# Mutating a minibinder against nucleoid-associated protein D6675_14400

The target, bacterial nucleoid-associated protein D6675_14400: MGNMQQLMKQAQKMQAEMQKMQEELGNKTVEATAGGGMVTVVANGKQEILSIKIDPEVVDPDDVEMLEDLVLAAVNEAHTRVQEMMAQGMSRITGGLNIPGLM

The starting binder, 90 residues long: MEELLRIMAGMSPDQLREFLAVARRIARLMIEMFGLRTFEIFVEDGPKAAMDSRKDRVREKYFGPETRRKKNRAQRKKARKFGPKALPRA

A model of the two together, with the target as the first chain:
């Protein structure tokens, strides 16, 4: 019975910590840039893009493709940074757990 | 995995029902935050492997050779238009 109670307790702890992580990190923001700061994207832990700021120097009606590529790069970097933030949060949760057969 | 299954096999029906309810909530949270593929690896290989594999998949999707070529092309276009001082260092 001790092993079953320990498993349930660890599972409940994991669920509670993950729920807390989603609530806390879901609204936490990251910032990513492209073009040396010419495009800046802010995203949150829900993978929502909150803002895009573009330096007017890269706005050229005769070369819209460059702007598109810079925005795409910044958005993709923002997604990567959100993933890294969430993975670090998950690592802290699992580092404090002892779940038999899962680790 | 085998140790987990052994412990589960010793549970009463009520204990198993309670444990599976918690496990389903964990699964939903994993899938919502990291996606189904990451959850599959988590179940099979553990949380570290799942996070490492997701990092690799994100890196390949957003920073693989094709994406790097597009990003490098944009940087070269910027340099052609604005000169070397406008290029980022990294």
């Amino acid at each position: 019975m001790g092993n079953m109670q320990q498993l349930m307790k660890q599972a409940q702890k994991m669920q509670a910590e993950m729920q807390k992580m989603q609530e806390e990190l879901g609204n936490k923001t990251v910032e990513a840039t492209a073009g040396g700061g010419m495009v800046t994207v802010v995203a949150n832990g829900k993978q929502e893009i909150l803002s895009i700021k573009i330096d007017p120097e890269v706005v050229d009606p005769d070369d819209v493709e460059m702007l598109e590529d810079l925005v795409l790069a910044a958005v993709n970097e923002a997604h990567t940074r959100v993933q890294e933030m969430m993975a670090q949060g998950m690592s802290r949760i699992t580092g404090g757990l002892n779940i038999p057969g899962l680790m | 995995m085998e140790e987990l299954l052994r412990i589960m096999a010793g549970m009463s029906p009520d204990q198993l029902r309670e444990f599976l309810a918690v496990a389903r909530r964990i699964a939903r949270l994993m899938i919502e935050m990291f996606g189904l593929r990451t959850f599959e690896i988590f179940v099979e290989d553990g949380p570290k492997a799942a996070m490492d594999s997701r990092k690799d998949r994100v890196r390949e999707k957003y920073f693989g050779p094709e994406t790097r070529r597009k990003k490098n092309r944009a940087q070269r276009k910027k340099a052609r238009k604005f000169g070397p001082k406008a290029l980022p260092r990294a």

The site is largely helical and rich in methionine. The binder's first two helices follow the target from Asn3 to Gln22, while its fourth lies along target His79 to Thr94. All structures and outcomes here are computed, not measured in a laboratory.

Mutations are always in the binder, and each variant is compared with its parent, the best design so far.

## Variant 1

Gln15 grazes target Met4 and Met8, while Lys55 and Pro88 have no lasting contacts. Do Gln15 to Val, Lys55 to Thr and Pro88 to His reduce affinity?

Yes, predicted affinity falls sharply. No reliable complex emerges, and the sparse original contacts do not explain why.

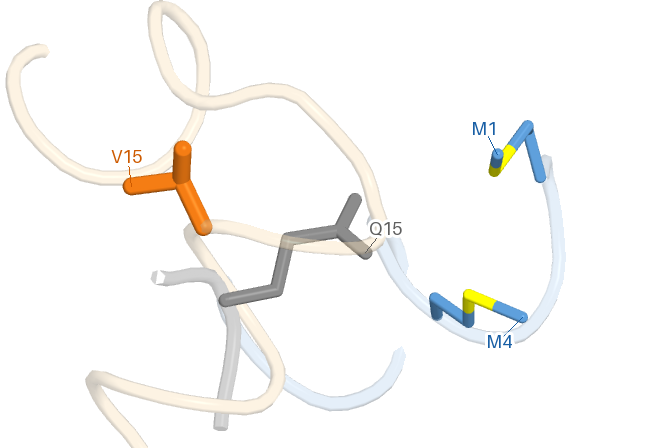
Gln15 to Val on the parent's pose near target Met1 and Met4, with the old side chain gray, the new orange and target residues blue. These views use one predicted model apiece and draw its polar contacts as dashes; the text goes by what most predictions agree on, which may be fewer bonds.

## Variant 2

In helix 4, Pro47 touches target Thr94, Met51 target Ala87 and Met90, and Tyr62 target His79. Do Pro47 to Tyr, Met51 to Lys and Tyr62 to Ser improve or spoil binding?

They are predicted to spoil it badly, leaving the binder's placement uncertain. A charge on a nonpolar patch may contribute.

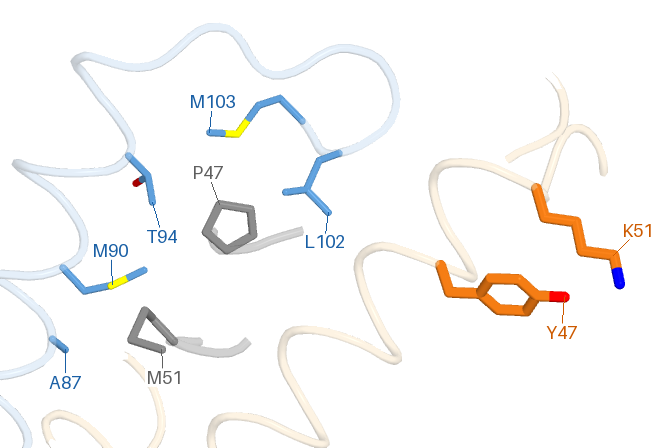
Pro47 to Tyr and Met51 to Lys on the parent's pose, near target Ala87, Met90 and Thr94.

## Variant 3

Leu4 rests on target Leu7 and Tyr62 on target His79; Lys71 has no regular partner. How does a variant with Leu4 to Glu, Tyr62 to Ala and Lys71 to Arg bind?

It is predicted to bind more weakly than the parent. Glu4 only skims the target's tail, Ala62 meets target Asn76, and Arg71 stays free. Binder Met1 loses its backbone hydrogen bond to target Gly101. Reduced hydrophobic packing is a plausible cause.

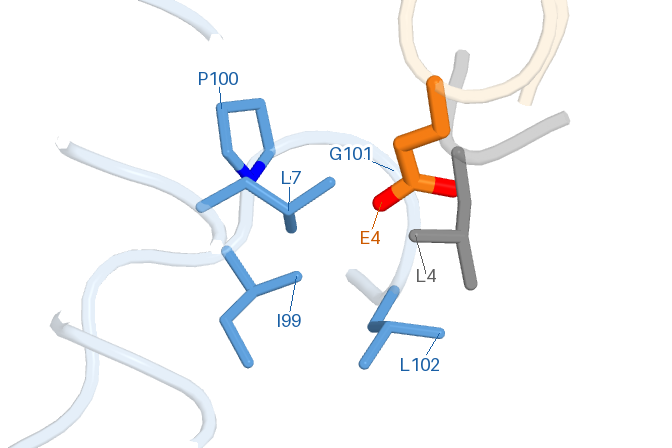
Leu4 to Glu, with target Leu7, Ile99, Gly101 and Leu102.

## Variant 4

Glu3 in helix 1 lies against target Pro100, and Arg73 in helix 5 holds no contact. Are Glu3 to Lys and Arg73 to Asn a gain, a loss or neutral?

A large predicted loss, with no dependable binding mode. Reversing the charge near a helix's start may destabilize it, but neither mutation is tested alone.

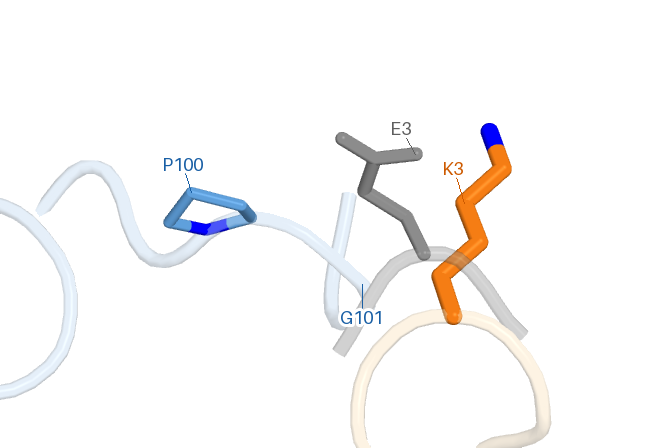
Glu3 to Lys, with target Pro100 and Gly101.

## Variant 5

Met1 bonds through its backbone to target Gly101, Gln15 grazes target Met4 and Met8, and Val22 covers target Ala11 and Gln12. How do Met1 to Tyr, Gln15 to Glu and Val22 to Leu alter the interaction?

The modelled interaction is diminished, and its geometry becomes uncertain. Leucine may be too bulky where the helices meet.

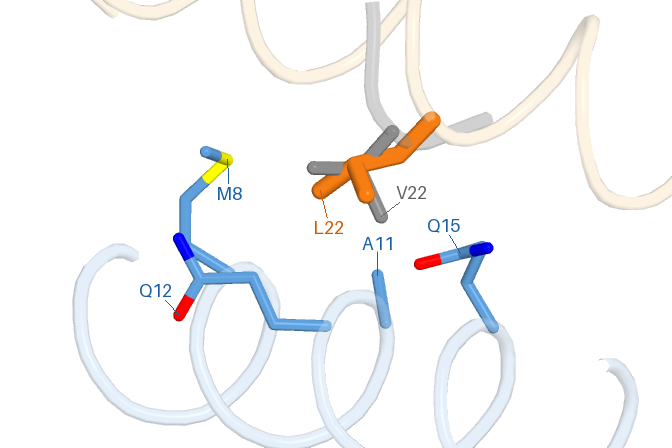
Val22 to Leu, with target Ala11 and Gln12.

## Variant 6

Ile7 nestles among target Asn3, Met4, Leu7 and Pro100. Glu32 hydrogen-bonds to target Gln22, and Met51 covers target Ala87 and Met90. Are Ile7 to Leu, Glu32 to Leu and Met51 to Tyr bad news?

Yes, very bad news for predicted binding, with no convincing complex. Reshaping two packed positions may disrupt the fit.

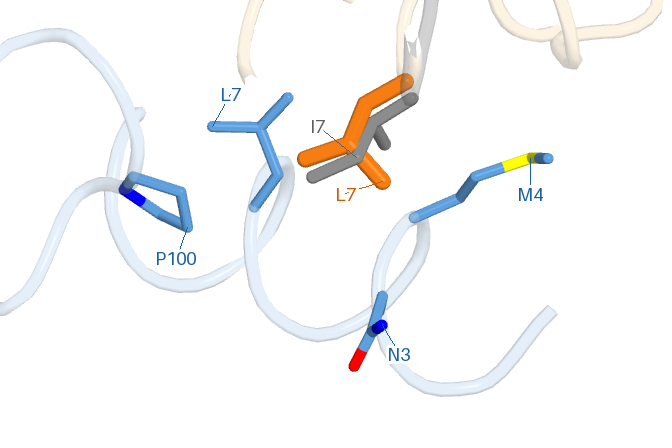
Ile7 to Leu, with target Asn3, Met4, Leu7 and Pro100.

## Variant 7

Arg54 leans on target Gln83, Val58 brushes target Thr80 and Gln83, and Lys70 is unengaged. Do Arg54 to His, Val58 to Thr and Lys70 to Arg reduce affinity?

No, predicted affinity rises greatly, and this becomes the parent. His54 hydrogen-bonds to target Gln83, Thr58 settles against target Thr80 and Gln83, and Arg70 forms a salt bridge with target Asp69. Binder Arg59 also pairs with target Glu84. Together these links probably secure helices 4 and 5.

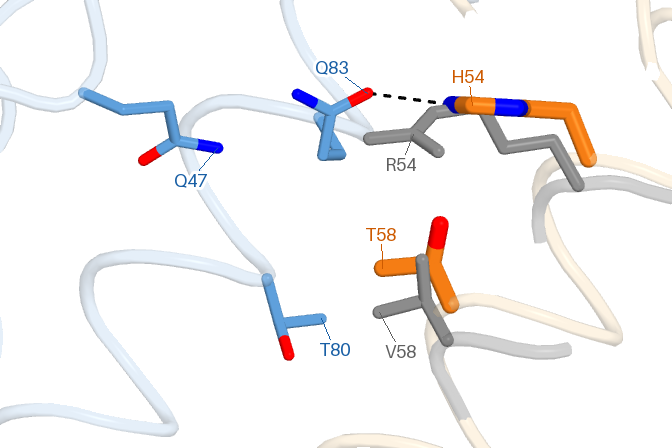
Val58 to Thr and Arg54 to His, with target Gln47, Thr80 and Gln83.

## Variant 8

Met30 spans target Met18 and Met90, while Lys55 now touches target Ala87. Do Met30 to Tyr and Lys55 to Leu improve or spoil binding?

They improve predicted binding, and both are kept. Tyr30 retains both methionines, and Leu55 reaches target Gln83, Glu84 and Ala87. The pair likely buries more nonpolar surface.

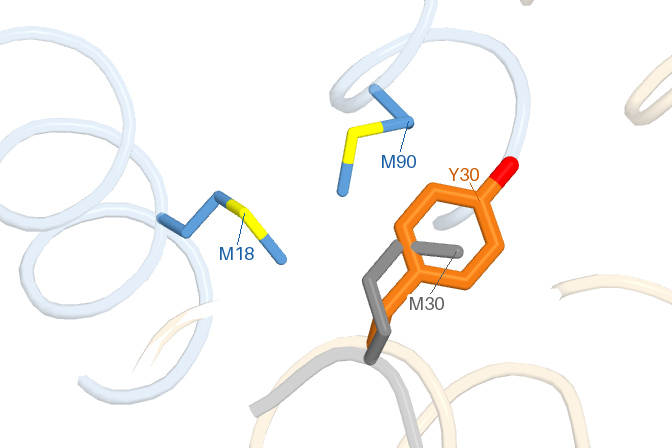
Met30 to Tyr, with target Met18 and Met90.

## Variant 9

Leu29 sits on target Met18 and Gln19, and Lys78 on target Met38. How does a variant with Leu29 to Trp and Lys78 to Ala bind?

About as the parent does, in the prediction, so the parent stays. Trp29 adds target Gln15 and a hydrogen bond to target Gln22, but binder Met33 loses that glutamine. Gains and losses may cancel.

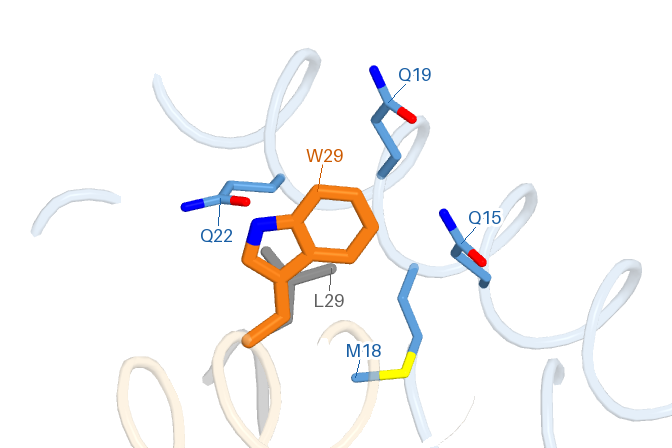
Leu29 to Trp, with target Gln15, Met18, Gln19 and Gln22.

## Variant 10

In helix 5, Lys71 scarcely reaches target Ala73, and Lys78 touches target Met38. Are Lys71 to Val and Lys78 to Ala a gain, a loss or neutral?

A predicted gain, and both carry forward. Val71 fits against target Ala73, Ala78 makes only glancing contacts, and binder Gln75 gains a hydrogen bond to the backbone of target Gly35. Shorter side chains may let the helix seat better. Ala78 brings no net gain in variant 9, which points toward Val71 without isolating it.

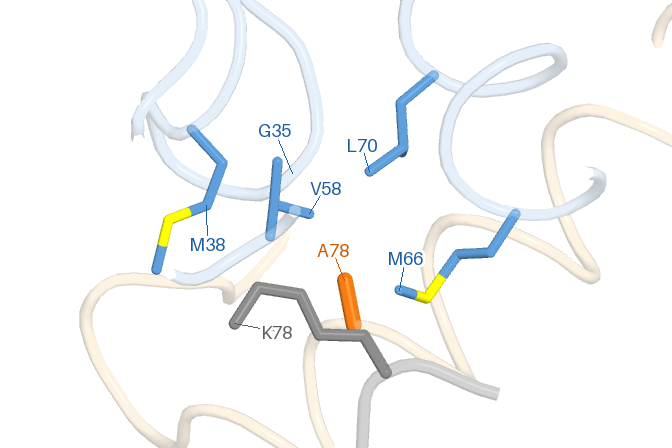
Lys78 to Ala, with target Gly35, Met38, Met66 and Leu70.

## Variant 11

Lys77 pairs with target Asp63 and touches target Met66; Lys85 rests on target Met38. How do Lys77 to Arg and Lys85 to Arg alter the interaction?

The computed interaction is essentially unaltered, and neither is kept. Arg77 adds a salt bridge to target Glu65, perhaps offset as Arg85 leaves target Met38 and binder Arg73 loses its bridge to target Asp69.

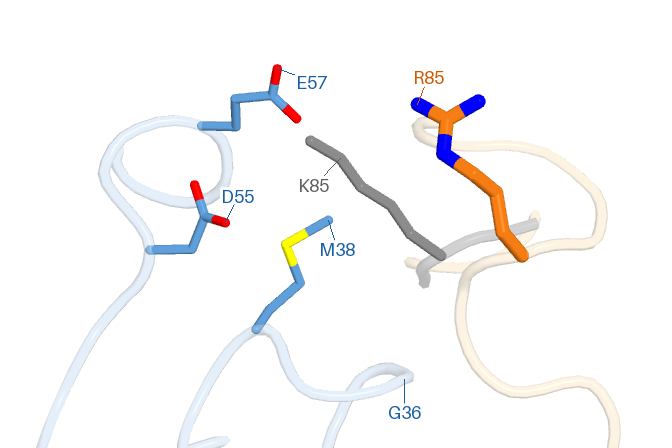
Lys85 to Arg, with target Gly36 and Met38.

## Variant 12

Tyr30 covers target Met18 and Met90, Gln75 bonds to target Gly35, and Lys77 pairs with target Asp63. Are Tyr30 to Phe, Gln75 to Glu and Lys77 to Arg bad news?

Neither good nor bad for predicted binding, so the parent stands. All those contacts survive, suggesting that the tyrosine hydroxyl is dispensable.

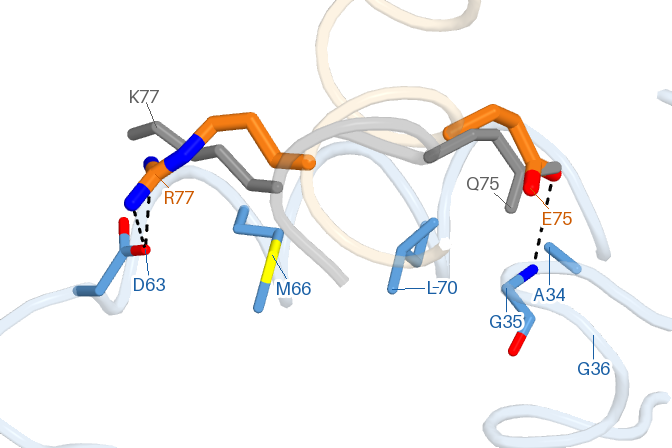
Gln75 to Glu and Lys77 to Arg, with target Gly35, Asp63, Met66 and Leu70.

## Variant 13

Thr58 lies against target Thr80 and Gln83, and Gln75 engages target Gly35 and Leu70. Do Thr58 to Val and Gln75 to Leu reduce affinity?

No, predicted affinity stays about level, and the parent remains. Valine packs like the similarly shaped threonine. Leu75 gives up the hydrogen bond, apparently at little cost.

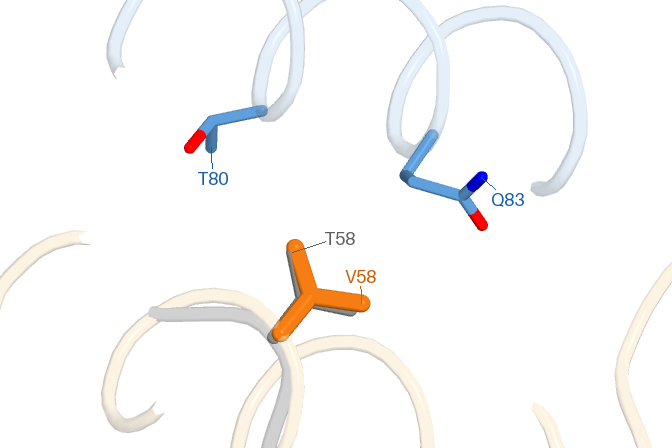
Thr58 to Val, with target Thr80 and Gln83.

## Variant 14

Glu32 bonds to target Gln22, Thr58 meets target Thr80 and Gln83, and Arg89 grazes target Thr33. Do Glu32 to Arg, Thr58 to Val and Arg89 to Pro improve or spoil binding?

They seem to do neither in the prediction, and none is kept. Val58 preserves the packing, while Arg32 loses the bond and Pro89 lies free, so those two contacts look minor.

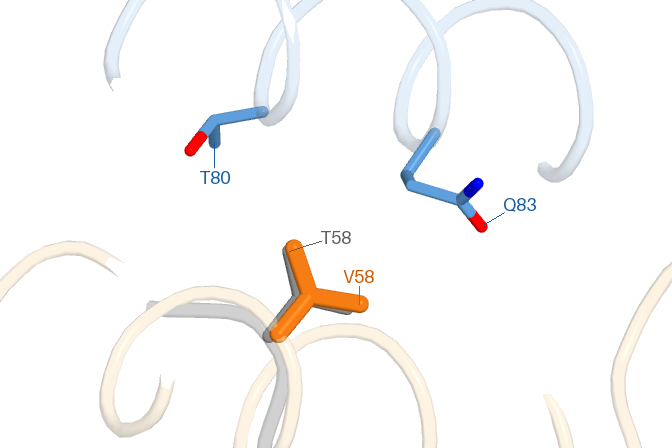
Thr58 to Val, beside target Thr80 and Gln83.

## Variant 15

In helix 2, Ile26 fits against target Ala11, Met14 and Gln15, and Phe34 against target Met86 and Met90. How does a variant with Ile26 to Glu and Phe34 to Ile bind?

It is predicted to bind far more weakly and is dropped. Glu26 keeps the same neighbors, probably burying a charge at considerable cost. Ile34 also loses target Met90, so the blame may be shared.

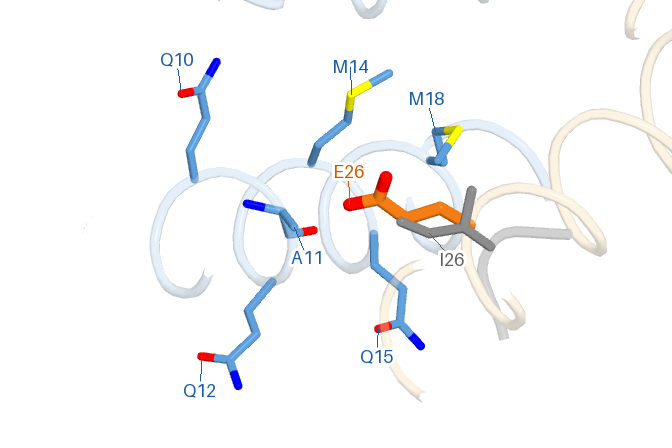
Ile26 to Glu, with target Ala11, Met14, Gln15 and Met18.

## Variant 16

Met51 touches target Ala87 and Met90, and Phe82 target Met38, Glu57, Val58 and Met66. Are Met51 to Leu and Phe82 to Leu a gain, a loss or neutral?

Neutral for predicted binding, so the parent stays. Leu51 adds target Ser91 and Leu82 loses target Met66, but both remain hydrophobic, which seems sufficient.

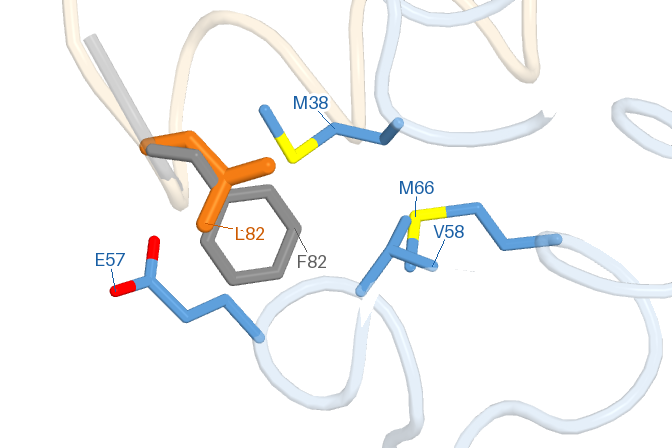
Phe82 to Leu, with target Met38, Glu57, Val58 and Met66.

## Variant 17

Glu18 touches target Met8, and Phe63, in a loop, covers target Asn76 and Glu77. How do Glu18 to Met and Phe63 to Arg alter the interaction?

The modelled interaction is diminished, and neither is kept. Binder Met18 still touches target Met8, while Arg63 forms a salt bridge with target Glu77. That bridge may not repay the lost aromatic packing and the disturbed contacts along helix 5.

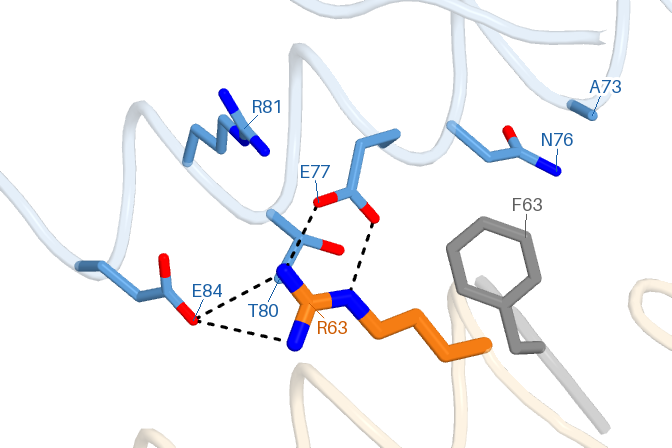
Phe63 to Arg, with target Asn76, Glu77 and Thr80.

## What this target wants

Variant 10 is the best overall, with predicted binding far better than the start. It carries Met30 to Tyr, Arg54 to His, Lys55 to Leu, Val58 to Thr, Lys70 to Arg, Lys71 to Val and Lys78 to Ala.

Its sequence: MEELLRIMAGMSPDQLREFLAVARRIARLYIEMFGLRTFEIFVEDGPKAAMDSHLDRTREKYFGPETRRRVNRAQRKAARKFGPKALPRA

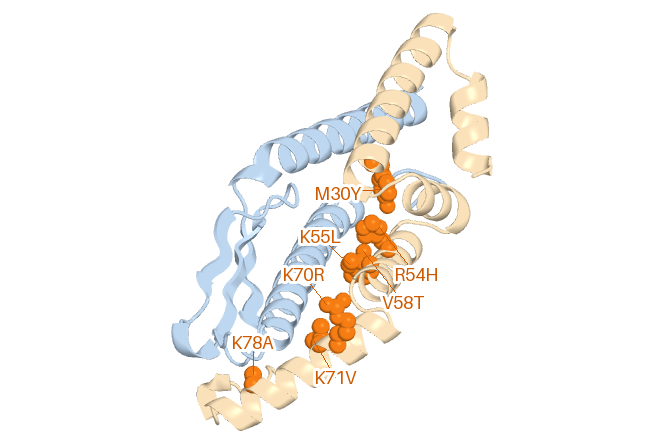
The whole final complex, with the target pale blue, the binder pale orange and side chains that differ from the start as orange spheres.

The predictions favor hydrophobic side chains against the target's methionine-rich helices, at binder positions 4, 7, 19, 22, 26, 30, 33, 34 and 51. Further along the binder, they favor a hydrogen-bonding residue at 54, leucine at 55, threonine or valine at 58 and an aromatic ring at 63. In helix 5, they favor compact nonpolar residues at 71 and 78, with positive charges at 70, 73, 77 and 81 facing target Asp60, Asp63, Glu65 and Asp69.

Similar side chains appear interchangeable at binder positions 30, 51, 77 and 82, and 32 and 75 tolerate broader changes. Because mutations come in groups, these preferences are inferences. The clearest thing to avoid is a charge in place of hydrophobic packing: every variant that puts one at binder position 4, 26, 51 or 63 is predicted to bind more weakly.